Biochemist: The target is Crl, a sigma factor-binding protein from Aeromonadales, and the binder is a 93-residue minibinder.

Target sequence: MSAEKVSHQKLLRVFTAIGPYLRSEQSTEQGYFFDCLAVCASAKVAPEKREFWGWWLELSPRGEQRFQFHYRLGYYDGEGRWQERDIPRKHEDEVARTLRDFYDKLASCLDELSLSAGPAPELGDKHLLSPA

Starting binder: SRELRRRLQAALDRLRRKLQKLEERLAGSPDAAKKERLIREHQREVNKAYEVGKEEVARAGAGDDPEVKAIMTQIAQLQVELRYLLAQVALAQ

In silico complex, binder last:
């Protein structure tokens, strides 16, 4: 018996259960968007003025049971603007750890549904989610 | 208007104080599920305040007022902080 197609609504539920990463309002059958604010640049300023380093990840269908992922690293400034940027060296390990932690959970969820994901060509051969 | 700015500023100040108190409670709580619940409770409050504020700004035609925009941006930044806190709880699992 062949696997049944997984609905958009089921994927939203599964992805929401991974953790607080899914941007459901921006996600459609054409692309699911996740983000994480991994590091606070200064915890000592007032909460409404804090800045963060983190990532966005887009998961897009590329076949009946296959997805493609693409991620971007960057910075939320104190004005609420996202900017794609290289992560400062002192924060590189934590940003990478959070992205790997999320991706491992995402990949496990996809696998349980008989789905898979691979990297966008734009990421090249050496990216943060390459197998070790 | 001046009165709209006062109301929005008061809402921001109250939300900010509650968030700082929340951060203290999170530091004292051992339970990830309790931490998540506390953060989501404040998140709902901030989200409601943001949406109410947007409606008031639109009704008053005050969308171009720099001080109103700054206050609304700061309330939105509290949404960002709460999303960060929620992620921290999840990542500590």
């Amino acid at each position: 018996m062949s696997a049944e197609k997984v609905s958009h609504q089921k994927l939203l539920r599964v992805f929401t259960a991974i953790g607080p990463y899914l941007r459901s309002e921006q996600s459609t059958e054409q692309g699911y968007f996740f983000d994480c604010l991994a590091v606070c640049a200064s915890a000592k300023v007032a909460p409404e003025k804090r800045e963060f380093w983190g990532w966005w990840l887009e998961l897009s269908p590329r076949g009946e049971q296959r997805f493609q992922f693409h991620y971007r690293l960057g910075y939320y400034d104190g004005e609420g603007r996202w900017q794609e940027r290289d992560i400062p060296r002192k924060h590189e390990d934590e940003v990478a750890r959070t992205l790997r932690d999320f991706y491992d959970k995402l990949a496990s969820c996809l696998d349980e549904l008989s789905l898979s994901a691979g990297p966008a060509p734009e990421l090249g051969d050496k990216h943060l989610l390459s197998p070790a | 208007s001046r009165e709209l700015r006062r109301r929005l500023q008061a809402a921001l100040d109250r939300l900010r104080r509650k968030l700082q108190k929340l951060e203290e409670r999170l530091a004292g709580s051992p339970d990830a599920a309790k931490k998540e619940r506390l953060i989501r409770e404040h998140q709902r409050e901030v989200n409601k305040a943001y949406e109410v504020g947007k409606e008031e700004v639109a009704r008053a035609g005050a969308g171009d007022d720099p001080e109103v925009k700054a206050i609304m941006t700061q309330i939105a930044q509290l949404q960002v902080e709460l999303r960060y806190l929620l992620a921290q709880v999840a990542l500590a699992q």

Where do they meet?

Structural biologist: All structures and outcomes here are computed predictions, not experimental measurements. The site spans Crl's strand residues D35 to C40 and F52, loops around P20 and P47 to R50, and a helix bearing T98 and D101. The binder lays helix 3 across it, while helix 1 reaches the P47 loop.

Biochemist: Each trial is compared with the working design, the best so far. What does L91A do to the starting binder?

Structural biologist: It ranks lower. On helix 3, leucine rests against Crl's T98 and D101. Alanine gives that up, leaving a backbone hydrogen bond to Crl's R97, so the side chain's reach probably matters.

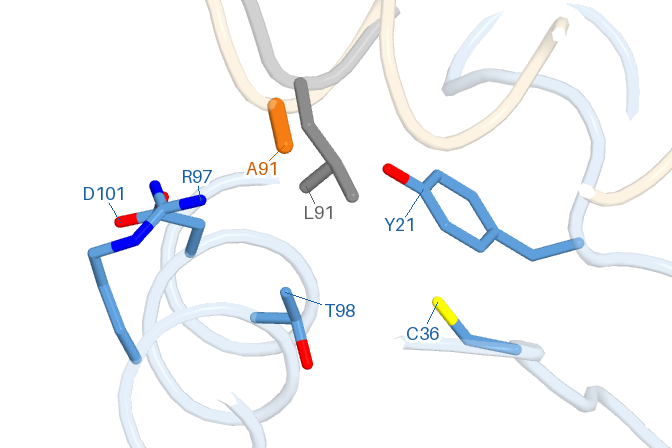
L91A beside Crl's R97, T98 and D101, with the old side chain gray, the new one orange and target residues blue. Here and below, any dashes link polar atoms that lie close in one sampled model; the text goes by what most predictions agree on, which may be fewer bonds.

Biochemist: And A90I, next door?

Structural biologist: That is predicted to be very harmful. Either residue touches Crl's P20, but the binder loses hydrogen bonds to the backbone of Crl's Y21 and A38. The branched side chain may nudge the helix out of place.

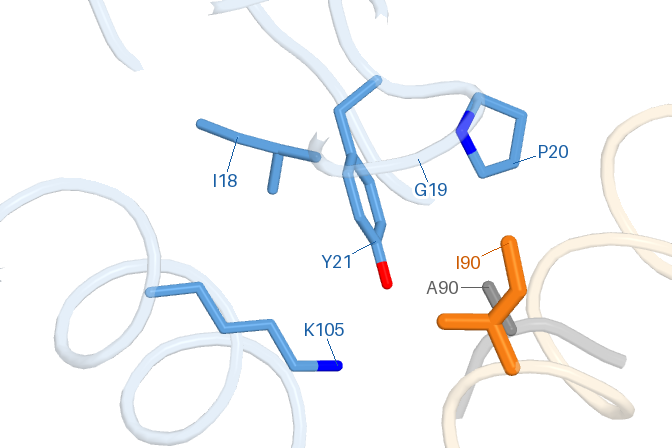
A90I near Crl's P20 and Y21.

Biochemist: What about E23D with L78K?

Structural biologist: The pair scores far below the working design. On helix 1, the shorter aspartate loses the salt bridge to Crl's R50. On helix 3, leucine lies against Crl's P47 and E48, whereas lysine only grazes P47. Either swap could be responsible.

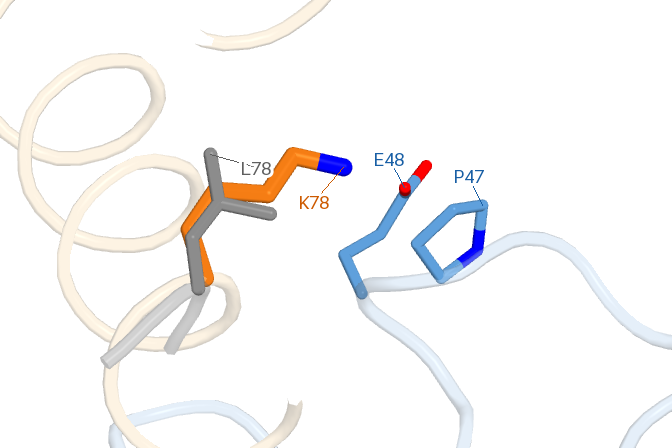
L78K beside Crl's P47 and E48.

Biochemist: How does Y84Q fare?

Structural biologist: It ranks far lower. In mid-interface, the tyrosine nestles against Crl's L37, V39, C40 and F52. With glutamine, the binder cannot be placed reliably, suggesting that this hydrophobic patch needs a large ring.

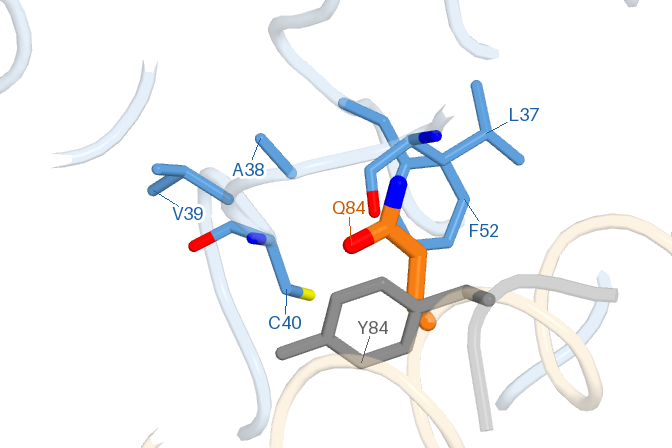
Y84Q overlaid on the earlier pose, near Crl's L37, V39, C40 and F52.

Biochemist: What happens with L91D?

Structural biologist: It is predicted to be strongly deleterious. Aspartate gains a salt bridge to Crl's R97, but loses leucine's packing and sits near Crl's acidic E94 and D101. Repulsion plausibly adds to the cost seen with alanine.

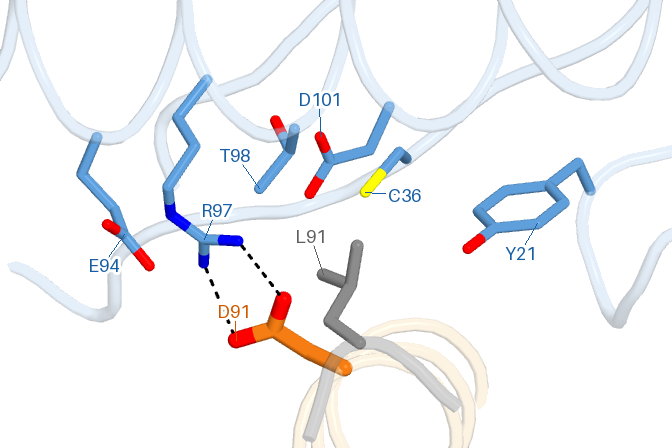
L91D among Crl's E94, R97, T98 and D101.

Biochemist: And L78T?

Structural biologist: It scores below the working design. Threonine only brushes Crl's E48, where leucine covers both P47 and E48. A short, polar side chain seems to offer that loop too little surface.

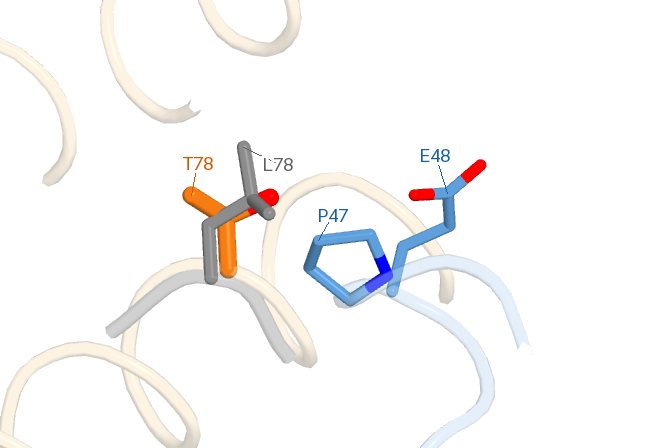
L78T next to Crl's P47 and E48.

Biochemist: What does L12K do on helix 1?

Structural biologist: It is predicted to be neutral. Neither residue makes a lasting contact with Crl. The binder's R16 and E23 lose their salt bridges and its L19 leaves Crl's P47, so those contacts appear dispensable here.

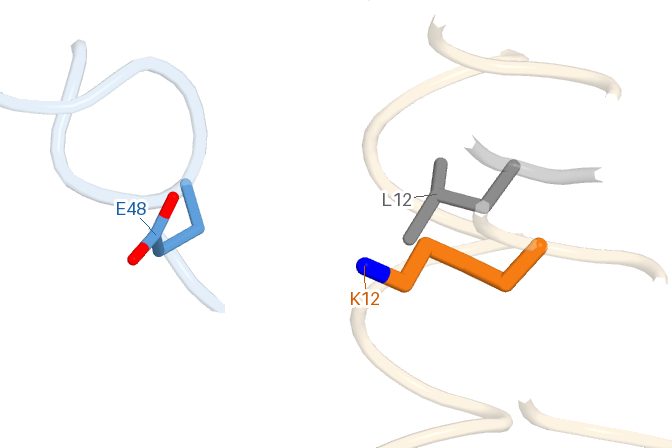
L12K with Crl's E48.

Biochemist: Suppose E23D comes with Y84N?

Structural biologist: That ranks far lower. No dependable binding arrangement emerges to replace the bridge to Crl's R50 and the tyrosine's packing. Y84Q makes me suspect the missing ring, though this trial cannot separate the swaps.

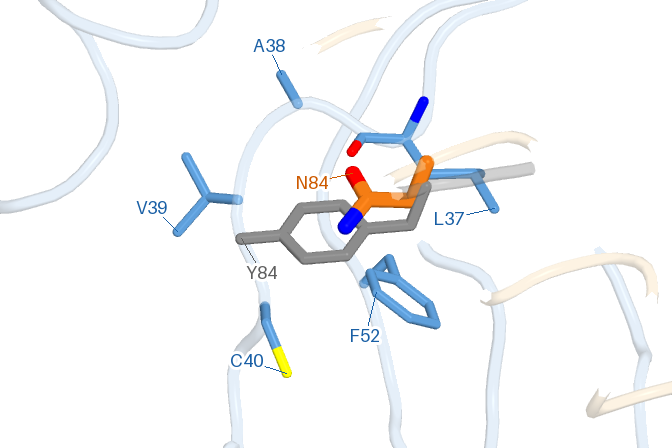
Y84N near Crl's L37, C40 and F52.

Biochemist: What about R83L?

Structural biologist: It is predicted to be very harmful. This helix 3 arginine forms a salt bridge with Crl's D35 and hydrogen bonds with the backbone of Crl's P20 and Y21, despite the target's positive R23 nearby. Leucine's side chain can do neither, which may be why the binder's placement becomes uncertain.

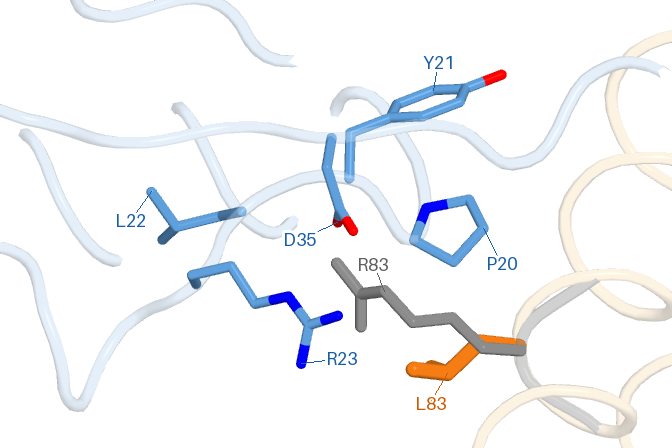
R83L overlaid on the earlier pose, near Crl's P20, Y21, R23 and D35.

Biochemist: And R83K together with Y84R?

Structural biologist: They score far below the working design, with no trustworthy model of the complex. Lysine keeps the charge facing Crl's D35 but has less hydrogen-bonding capacity, while the new arginine brings charge to the hydrophobic patch. Both could contribute.

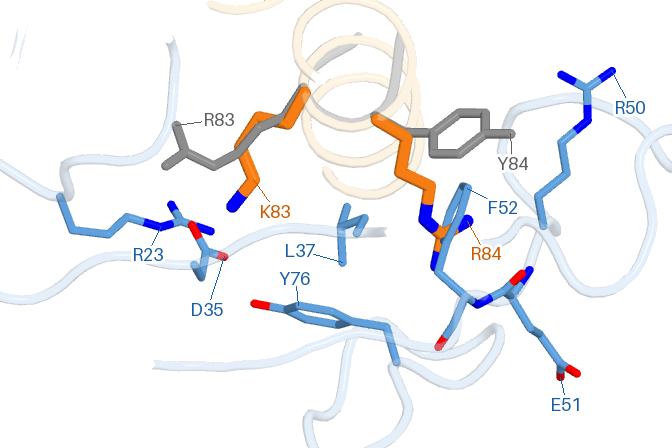
R83K and Y84R overlaid on the earlier pose, near Crl's R23, D35, L37 and F52.

Biochemist: How about Q77G?

Structural biologist: It ranks far higher and becomes the working design. Glutamine touches Crl's E48 and hydrogen bonds to the backbone of Crl's R50 and G80, while glycine merely skims P47 and E48. Yet the binder's Q74, E81 and R83 gain contacts with Crl's K49, P47 and L37, respectively, as R83 gives up its Y21 bond and R23 packing. Glycine usually destabilizes helices, but removing bulk may let helix 3 settle better.

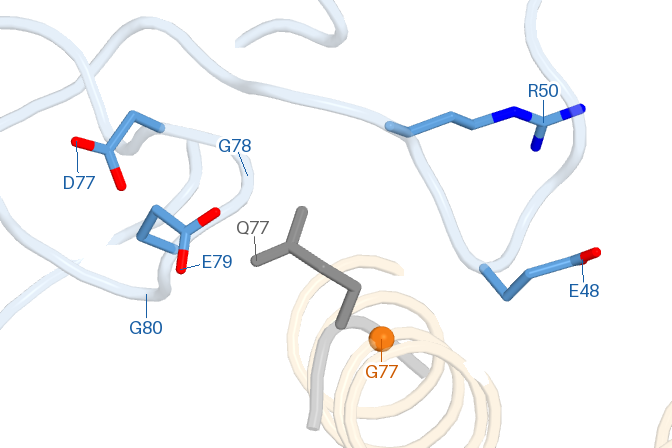
Q77G beside Crl's E48, R50 and G80.

Biochemist: With that glycine carried forward, what does Q88E do?

Structural biologist: It is predicted to be strongly deleterious. Glutamine hydrogen bonds to the backbone of Crl's A38, and with glutamate the binder finds no convincing position. The shapes are similar, so the lost hydrogen-bond donor or the added charge is the likely cause.

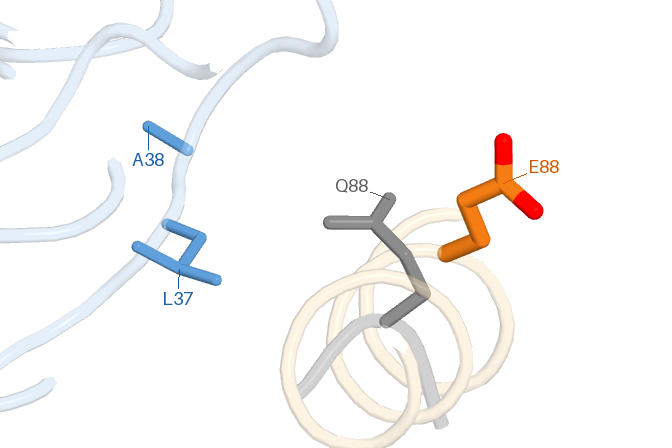
Q88E beside Crl's L37 and A38.

Biochemist: What about R16S with E81F?

Structural biologist: Together they are predicted to be helpful, and both join the working design. On helix 1, serine replaces arginine's salt bridge to Crl's E48 with a hydrogen bond. On helix 3, phenylalanine gives up the bridge to Crl's R50 but still lies against P47 and R50, both plausible partners for a ring. The binder's L12 also gains contact with Crl's E48, and its Q20 and L78 with P47. Neither swap can take sole credit.

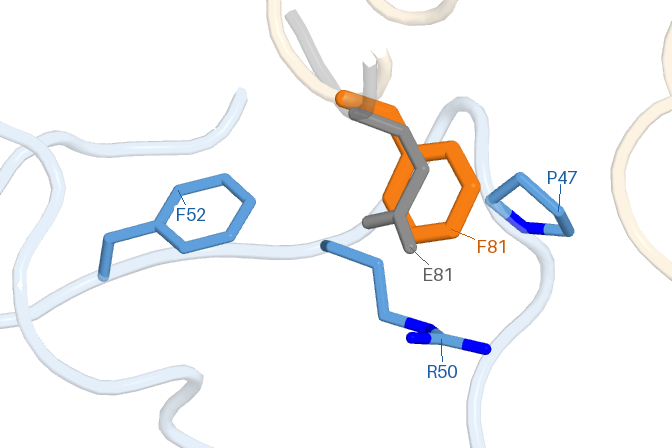
E81F among Crl's P47, R50 and F52.

Biochemist: Then S16D?

Structural biologist: That ranks lower. Serine's hydrogen bond to Crl's E48 gives way to neighboring negative charges. The binder's L12, Q20 and E23 also lose contacts with that loop, consistent with repulsion shifting helix 1.

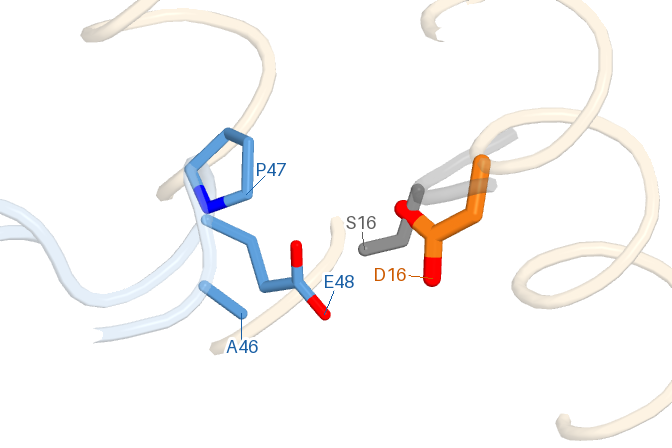
S16D near Crl's P47 and E48.

Biochemist: How do Y84L and A87W do together?

Structural biologist: They score far below the working design. Leucine retains Crl's L37 and F52 but loses C40. Where alanine hardly reaches the target, tryptophan spreads over Crl's P20, Y21 and D35 to L37 and bonds to P20's backbone. The binder's Q88 loses its hydrogen bond, however. The added contacts apparently fail to repay the losses, though neither swap is isolated.

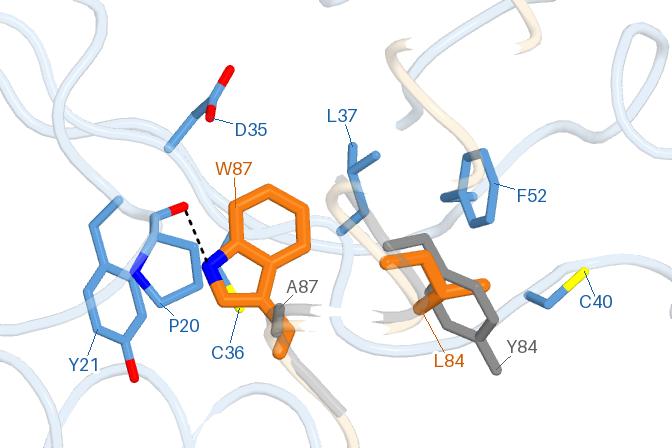
A87W and Y84L near Crl's P20, Y21, L37, C40 and F52.

Biochemist: And F81R with Y84R?

Structural biologist: The combination is predicted to be very harmful. It removes the rings lying against Crl's P47 and R50 and its hydrophobic patch, and the binder's position is left unresolved. Flexible, charged side chains probably suit those surfaces poorly.

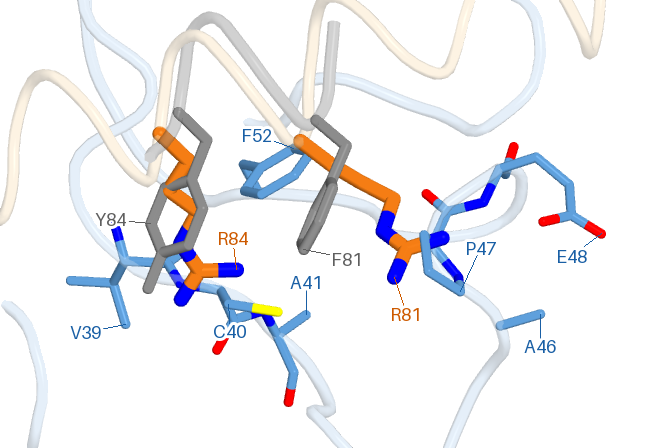
Y84R and F81R overlaid on the earlier pose, near Crl's C40, P47 and F52.

Biochemist: What about G77Q with L78R?

Structural biologist: That ranks far lower. Glutamine regains contact with Crl's E48 and bonds to the backbone of Crl's G78, while arginine trades leucine's packing for a salt bridge to E48. Meanwhile the binder's L12, S16 and Q20 lose their contacts. Crowding may push helix 1 away, but either swap could cause that.

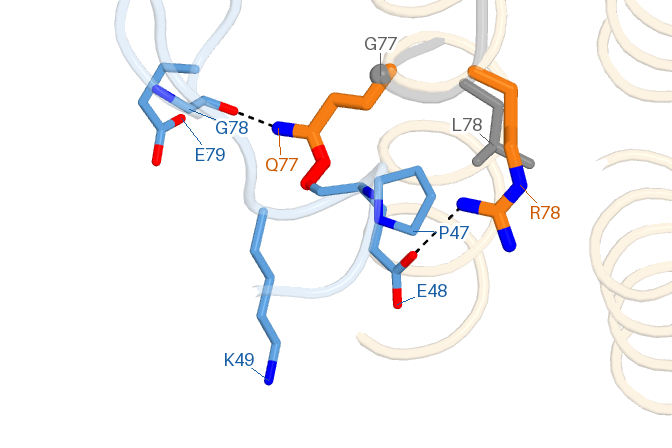
G77Q and L78R beside Crl's P47, E48 and G78.

Biochemist: Which design ranks highest overall?

Structural biologist: The one carrying R16S, Q77G and E81F. It scores far above the start, and its interface is predicted with confidence.

Final binder: SRELRRRLQAALDRLSRKLQKLEERLAGSPDAAKKERLIREHQREVNKAYEVGKEEVARAGAGDDPEVKAIMTQIAGLQVFLRYLLAQVALAQ

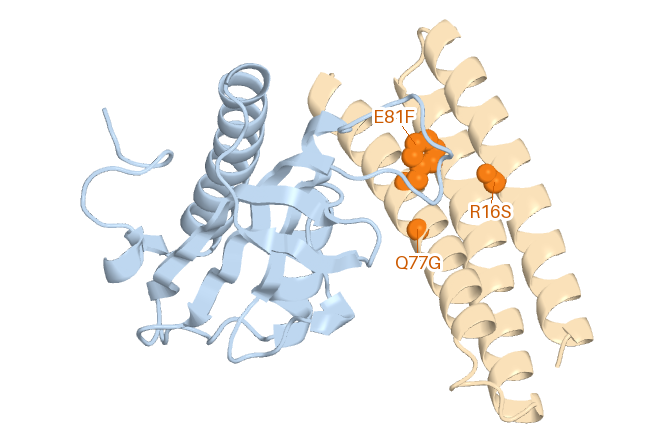
The final complex, with Crl pale blue, the binder pale orange and side chains that differ from the start as orange spheres.

Biochemist: So what does Crl want from a binder?

Structural biologist: The predictions favor an interface carried by helix 3: aromatic Y84 on Crl's hydrophobic strands, positive R83 facing Crl's D35, and the neutral amide of Q88 at the backbone of Crl's A38. They prefer leucines at binder positions 78 and 91 and very small residues at 77 and 90. The binder's S16 and F81 are favored as a pair along Crl's P47 loop.

They argue against acidic side chains at binder positions 16, 88 and 91, against replacing the ring at 84, and against added bulk at 77 or 90. An extra salt bridge or hydrogen bond seems to count for little if the surrounding fit suffers.